Client: What surface of the target does the binder cover?

Consultant: The target is the plasmid stabilization system protein ParE from Cyclobacteriaceae. The binder, a nanobody, lies across several largely hydrophobic strands and a neighbouring loop, with a helix at one edge. Structures and outcomes here are all computed, so each verdict on binding rests on a predicted interface, not a measurement.

Client: The target sequence is: MDERVIWTDEAEDQFFNVLDYWKNRTQSYSYPIKIKEELDQRILFILENPLIGKESEIPGVRSLNFLKYFKIIYGIYKGQLVILNFWDMRQDPEGNPFS

The starting nanobody, numbered sequentially along its chain, is: QVQLVESGGGLVQAGGSLRLSCAASGSIKRVISIGWYRQAPGKQRELVAAIVLIDSPYYADSVKGRFTISRDNAKNTVYLQMNSLKPGDTAVYYCNLHKGASGGIVTYWGQGTQVTVSS

Structure prediction before any mutation:
């Protein structure tokens, strides 16, 4: 991943779990690759335009949706982009620790 | 669920100090921020101080230089050291925690602890 980007351990786990879910459900890497590629594009947009995402009630914390169903929650910390959460808004598997 | 328990409030003369504590328990993964709001009678609740992102402190202008927020991750406890207290700091102080969840950000509140600053 881009060295200007820091993922919290939980956000990184969320991301890979979503990719694994869709790989298993579709029996293909096609959609997981698309998710990764679109996320990378959005991360580049944020790095170029830090104010592009929607502000939250928390100072310095923003969110951005992509591919209709995915959301990242992030902020800027010491010049680096920190990804705090990653969500697939279609999925609520069994009271999954996403909540 | 997240549970937040505040302590350390009380009555203090102007110029004095108090240290508030907030112990967090329950499902405390995906925390985005933890900190303190306050509400005086008849006024809106206002953000006082918070630790946001990894460890970035935030302070309201009215308390900068007088209040210090800190965190003990081993105890899941956040502290607010309040120095040079003024009568205008009199309020109920609430611990508050924001965490990520499906569809956005979820907020939890403690029950509050009273701080009264007499002149």
């Amino acid at each position: 991943m881009d060295e200007r980007v820091i993922w919290t351990d939980e956000a990184e786990d969320q991301f890979f779990n979503v990719l694994d879910y869709w790989k298993n459900r579709t029996q293909s890497y096609s959609y997981p690759i698309k998710i990764k590629e679109e996320l990378d594009q959005r991360i580049l947009f944020i790095l170029e335009n830090p104010l592009i995402g929607k502000e939250s009630e928390i100072p310095g914390v923003r969110s951005l949706n992509f591919l209709k169903y995915f959301k990242i929650i992030y902020g800027i910390y010491k010049g680096q982009l920190v990804i705090l959460n990653f969500w697939d808004m279609r999925q609520d598997p069994e009271g999954n620790p996403f909540s | 669920q997240v549970q937040l328990v505040e302590s350390g409030g009380g009555l203090v003369q102007a110029g004095g100090s108090l240290r508030l504590s907030c112990a967090a328990s329950g499902s405390i993964k995906r925390v985005i921020s933890i900190g303190w709001y306050r509400q005086a009678p008849g006024k809106q609740r206002e953000l006082v101080a918070a630790i946001v992102l990894i460890d970035s402190p935030y302070y309201a202008d009215s308390v900068k230089g007088r209040f210090t927020i800190s965190r003990d991750n081993a105890k899941n406890t956040v502290y607010l050291q309040m120095n040079s207290l003024k009568p205008g700091d009199t309020a109920v102080y609430y611990c508050n925690l924001h965490k990520g969840a499906s569809g956005g950000i979820v907020t939890y509140w403690g029950q509050g602890t009273q701080v009264t600053v007499s002149s």

Each variant is compared with the parent, the best design so far. What about isoleucine in place of the binder's Leu53, with glycine in place of Ser56?

Consultant: Predicted affinity is lower. In CDR2, Leu53 rests against target Gly75 and Leu84, and Ser56 against target Tyr77. The variant has no reliable pose, and either change could be responsible.

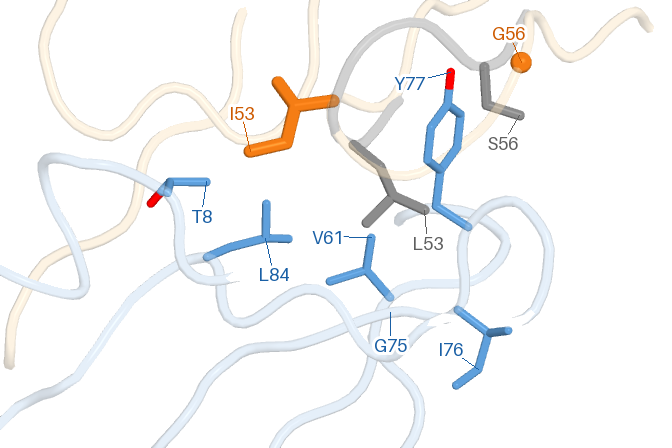
Isoleucine at 53 and glycine at 56 near target Gly75, Tyr77 and Leu84, with old side chains gray, new ones orange and target residues blue. Here and below, any dashes link polar atoms that lie close in one sampled model; some don't hold up in repeat predictions, and the text doesn't count them.

Client: Glutamate in place of Ser33, in CDR1?

Consultant: It lowers predicted affinity. Ser33 only grazes target Ile58, and with glutamate the docking becomes uncertain. A charge may be unwelcome beside that hydrophobic side chain.

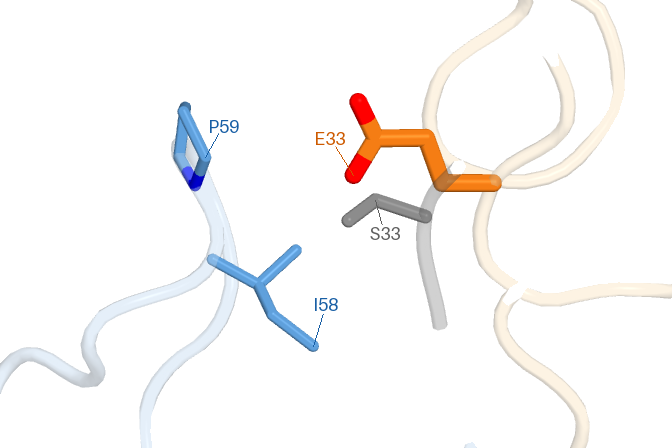
Glutamate in place of Ser33, near target Ile58 and Pro59.

Client: Threonine in place of both Leu53 and Gly100?

Consultant: Predicted affinity falls. Threonine offers less hydrophobic surface than Leu53, while Gly100, in CDR3, merely brushes target Asn85 and Trp87. No dependable pose emerges, and the two effects cannot be separated.

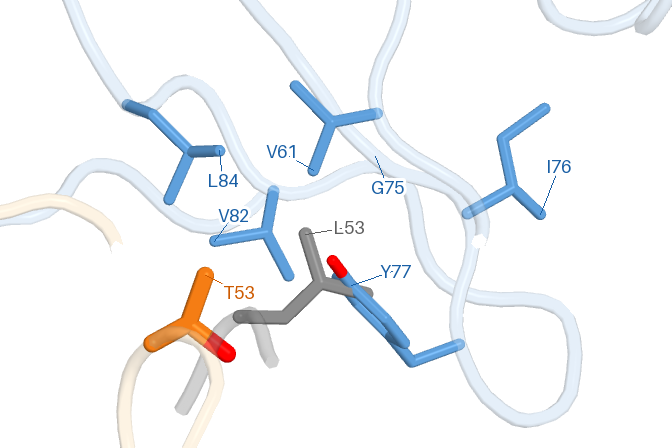
Threonine in place of Leu53, near target Gly75 and Leu84.

Client: Histidine in place of Arg30, in CDR1?

Consultant: Predicted affinity is about the same, so the parent stays. Arg30 lies against target Glu10. Histidine keeps that contact, adds a hydrogen bond to it and reaches target Trp87 as the pose shifts, with no net benefit.

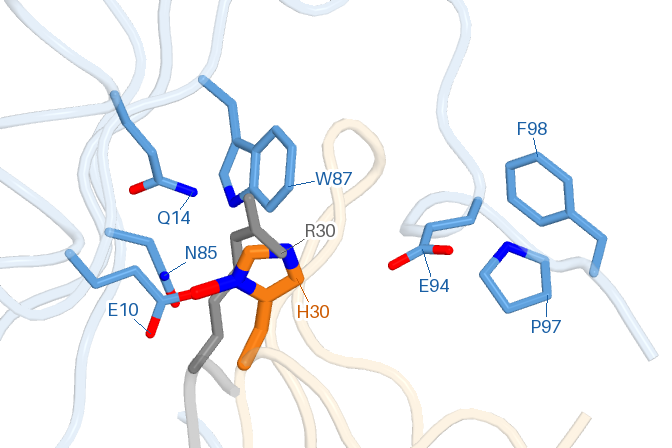
Histidine in place of Arg30, near target Glu10 and Trp87.

Client: Tyrosine in place of Val52, in CDR2?

Consultant: That gives lower predicted affinity. Valine sits against target Ile58, whereas the variant has no convincing placement. The ring may be too large for the space.

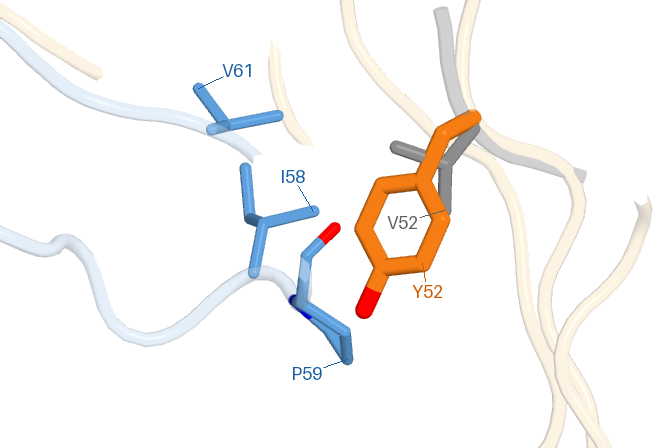
Tyrosine in place of Val52, near target Ile58, Pro59 and Val61.

Client: Proline in place of Asp55, in CDR2?

Consultant: Predicted affinity drops. Aspartate leans on target Tyr77, and with proline the binder has no settled position. Proline restricts the backbone and might distort the loop.

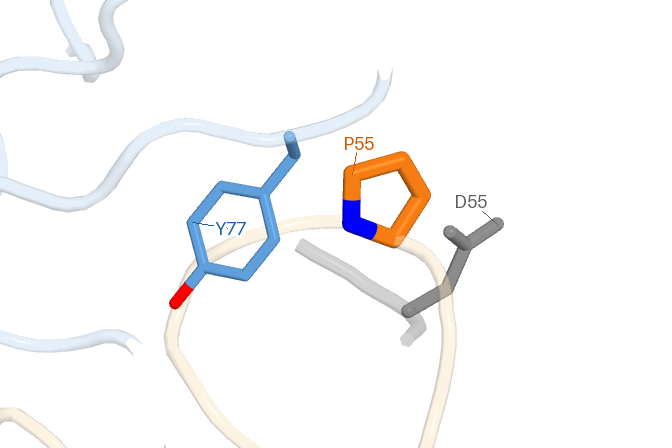
Proline in place of Asp55, near target Tyr77.

Client: Serine in place of Ala101, in CDR3?

Consultant: Predicted affinity hardly moves, and the parent is retained. Alanine's backbone hydrogen bond to target Trp87 gives way to faint contact with target Asn85 and Trp87, and binder Asp55 leaves target Tyr77. Neither lost contact appears essential.

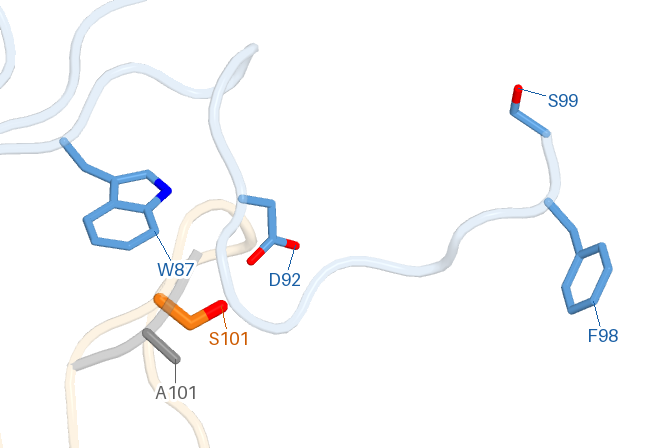
Serine in place of Ala101, near target Trp87.

Client: Tryptophan in place of Asp55, with leucine in place of Gly100?

Consultant: Predicted affinity is much higher, and this becomes the parent. Where aspartate touched only target Tyr77, tryptophan spreads over target Gly60, Val61, Gly75, Ile76 and Tyr77. Leucine turns a marginal contact into packing against target Ile73, Leu84 and Asn85.

The pose shifts, and binder Ser56 gains two kinds of hydrogen bond to target Tyr77, one involving backbone. Binder Leu53 leaves target Gly75, and Ile54 leaves target Tyr77. Burying more hydrophobic surface probably explains the gain, though this variant cannot divide the credit.

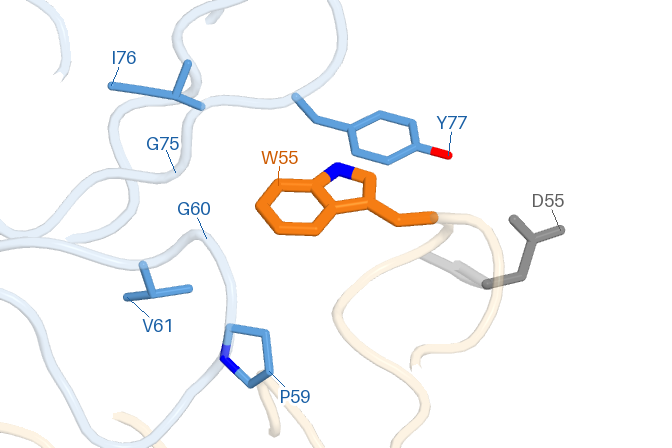
Tryptophan in place of Asp55, near target Gly60, Val61, Gly75, Ile76 and Tyr77.

Client: Phenylalanine in place of Leu100?

Consultant: Predicted affinity is far lower. Leucine fits against target Ile73, Leu84 and Asn85, but phenylalanine yields no trustworthy pose. Both are hydrophobic, so size or shape seems to matter.

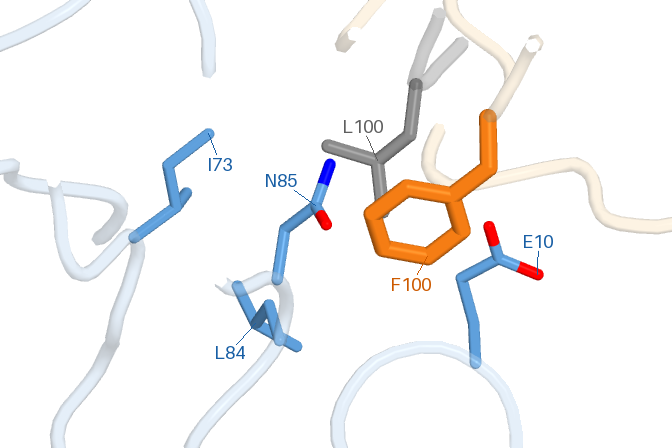
Phenylalanine in place of Leu100, near target Ile73, Leu84 and Asn85.

Client: Phenylalanine in place of Leu53?

Consultant: Predicted affinity stays level, and leucine remains. The ring keeps leucine's contact with target Leu84 and adds target Thr8 and Val82, while binder Trp55 loses target Ile76. There seems to be room for a ring, but no reward.

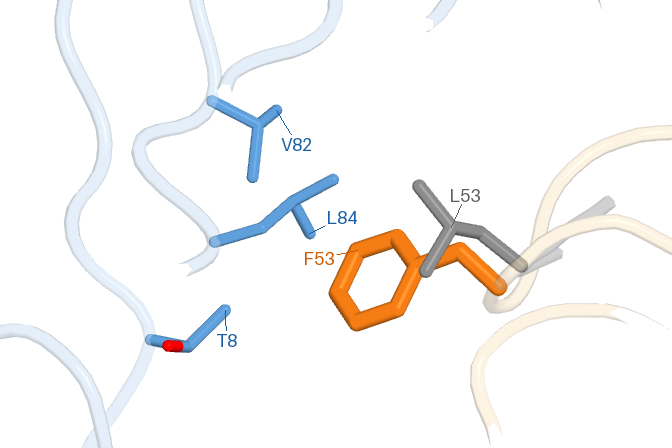
Phenylalanine in place of Leu53, near target Thr8, Val82 and Leu84.

Client: Phenylalanine in place of Arg30, with leucine in place of His98, in CDR3?

Consultant: The pair lowers predicted affinity. Phenylalanine reaches beyond target Glu10 to Gln14, Trp87 and Pro93, but leucine only skims target Ile58, where histidine packed. The pose shifts, and binder Ile32 and Val52 also lose that isoleucine, although Ser33 gains it. Loosening there may outweigh the new contacts, but neither change is isolated.

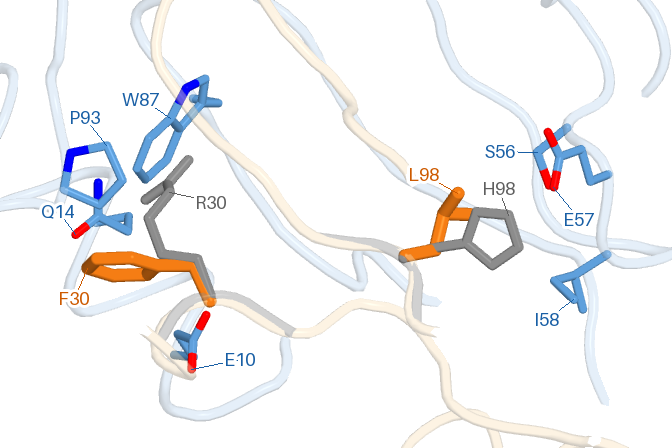
Phenylalanine at 30 and leucine at 98, near target Glu10, Ile58 and Trp87.

Client: Glutamate in place of Gly103, in CDR3?

Consultant: Predicted affinity falls sharply. Glycine makes a backbone hydrogen bond to target Lys71, and the variant finds no clear pose. The loop may need glycine's flexibility or small size.

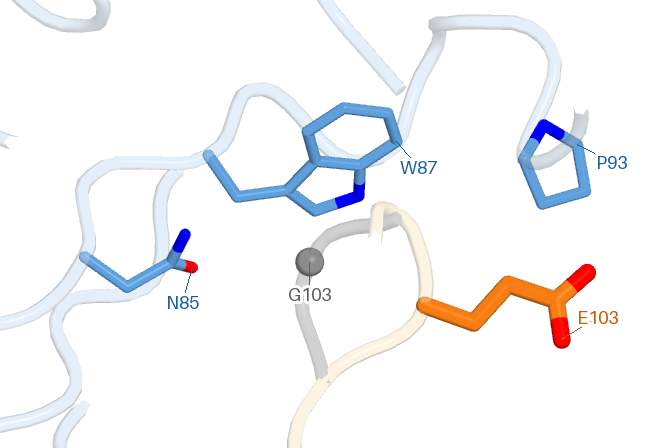
Glutamate in place of Gly103, near target Asn85, Trp87 and Pro93.

Client: Tryptophan in place of the binder's Ser56?

Consultant: Predicted affinity goes down. Serine's hydrogen bonds to target Tyr77 are traded for packing against target Pro59 and Tyr77, and binder Trp55 loses target Gly60, Gly75 and Ile76. The second ring apparently unseats the first.

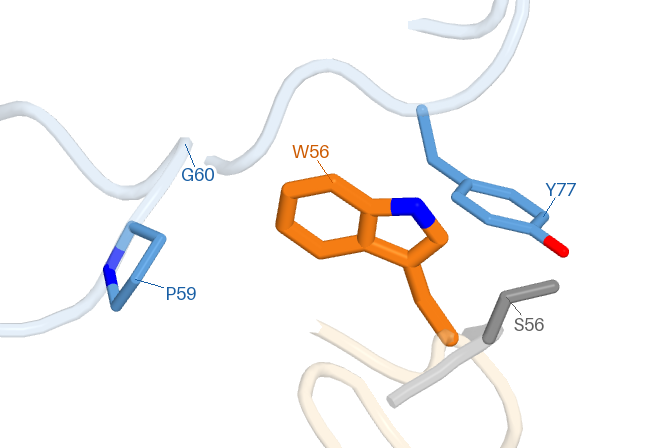
Tryptophan in place of Ser56, near target Pro59, Gly60 and Tyr77.

Client: Glutamate in place of Ile54, in CDR2?

Consultant: Predicted affinity is higher, making this the parent. Neither residue touches the target consistently. Binder His98 gains packing against target Glu57, but the contacts do not really explain the improvement.

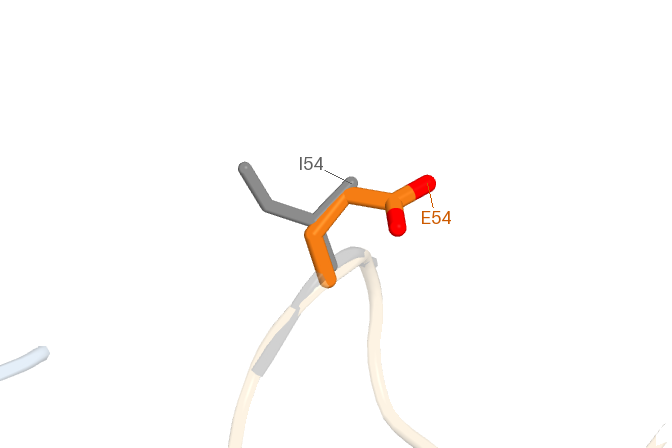
Glutamate in place of Ile54, with no target residue close enough to draw.

Client: Tyrosine in place of the binder's Ser56?

Consultant: Here predicted affinity is much lower. Tyrosine lies against target Tyr77 without serine's hydrogen bonds, and binder Trp55 again loses target Gly60, Gly75 and Ile76. Both aromatic replacements suggest that this position needs something small and polar.

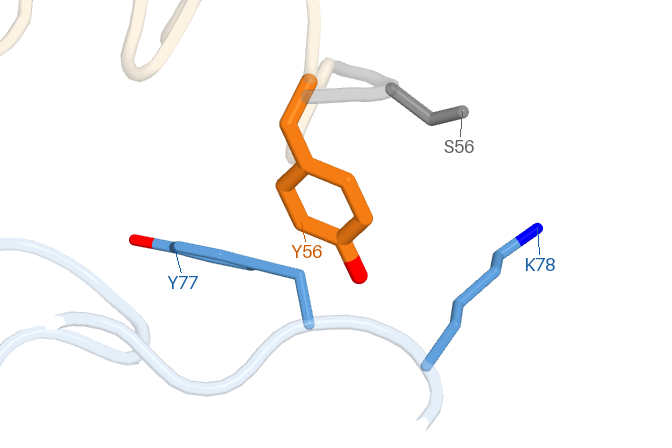
Tyrosine in place of Ser56, near target Tyr77 and Lys78.

Client: Aspartate in place of Ile105, in CDR3?

Consultant: Predicted affinity drops steeply. Isoleucine bridges target Ile58 and Ile73, while aspartate leaves the docking unresolved. Burying a charge between those hydrophobic side chains is probably costly.

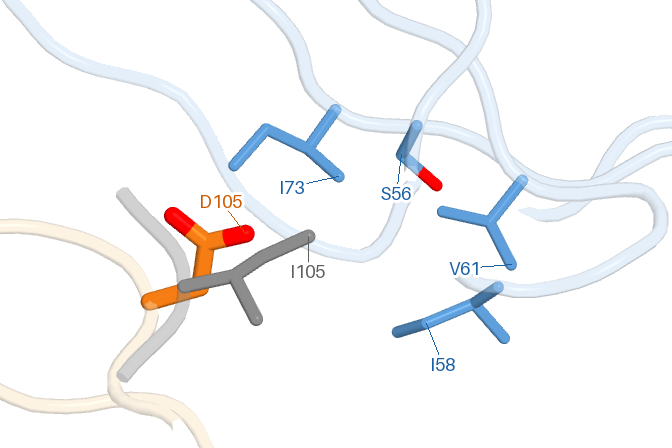
Aspartate in place of Ile105, near target Ile58 and Ile73.

Client: Isoleucine in place of Arg30, with methionine in place of Val52?

Consultant: Together they give far lower predicted affinity, and no credible pose. In this parent, Arg30 only brushes target Glu10 and nearby residues, while Val52 meets target Ile58. Crowding at 52 would fit the tyrosine result, but either change could be to blame.

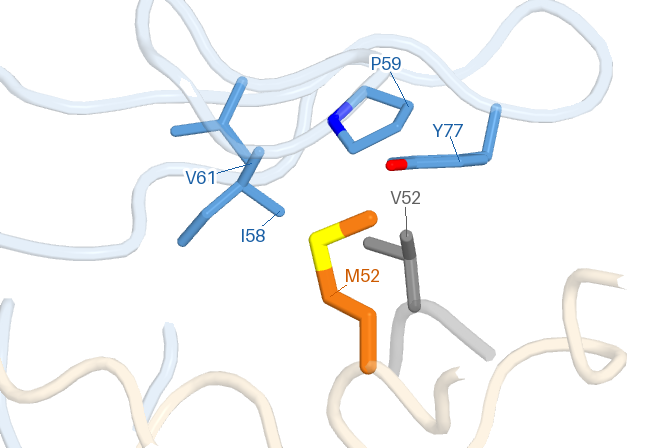
Methionine in place of Val52, near target Ile58, Pro59 and Val61.

Client: Glycine in place of Ser102, in CDR3?

Consultant: Predicted affinity rises, and this is the new parent. Serine's packing against target Trp87 and Pro93 is replaced by a backbone hydrogen bond to target Asn85, and binder Arg30 also hydrogen-bonds to that asparagine. Glycine may let the loop bend into a better position.

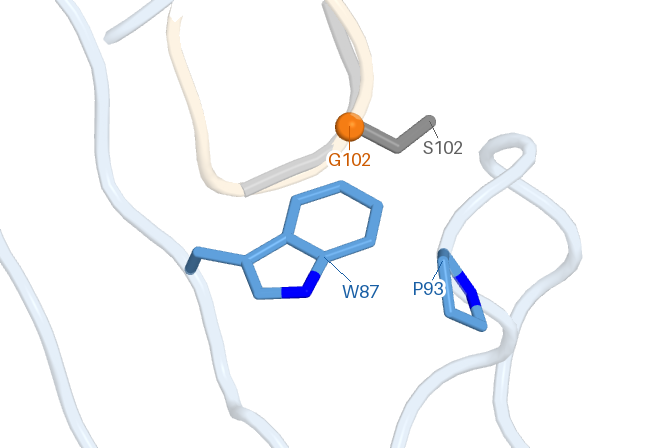
Glycine in place of Ser102, near target Trp87 and Pro93.

Client: Aspartate in place of Trp55?

Consultant: The reversal lowers predicted affinity. Packing across target Gly60, Gly75, Ile76 and Tyr77 gives way to a hydrogen bond with that tyrosine, to which binder Ser56 no longer bonds. With Leu100 still present, this shows tryptophan making its own predicted contribution.

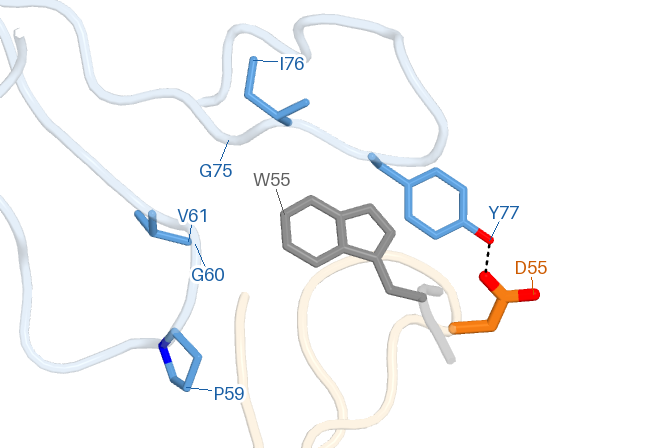
Aspartate in place of Trp55, near target Gly60, Gly75, Ile76 and Tyr77.

Client: Which design is best overall?

Consultant: The one carrying Glu54, Trp55, Leu100 and Gly102. Its predicted affinity is much higher than the starting design's, and its interface is modelled with confidence.

Its sequence is: QVQLVESGGGLVQAGGSLRLSCAASGSIKRVISIGWYRQAPGKQRELVAAIVLEWSPYYADSVKGRFTISRDNAKNTVYLQMNSLKPGDTAVYYCNLHKLAGGGIVTYWGQGTQVTVSS

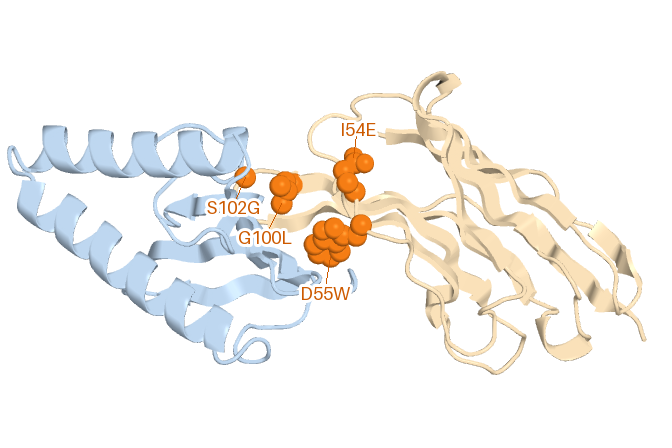
The final complex, with the target pale blue, the binder pale orange and side chains that differ from the start as orange spheres.

Client: What does this target want from a binder?

Consultant: The predictions favor hydrophobic side chains that fit its strands: tryptophan at binder position 55, over target Gly75 to Tyr77; leucine at 100, against target Ile73 and Leu84; and isoleucine at 105, between target Ile58 and Ile73. They also favor a compact valine at 52 beside target Ile58, while 53 accepts leucine or phenylalanine.

Small residues supply hydrogen bonds: serine at 56 to target Tyr77, and glycines at 102 and 103 to target Asn85 and Lys71. Glutamate is preferred to isoleucine at 54, for unclear reasons.

The predictions argue against aromatic rings at 52, 56 and 100, proline at 55, and acidic side chains at 33, 103 and 105. Extra contacts alone do not ensure higher predicted affinity, especially when they come at the expense of Trp55's packing.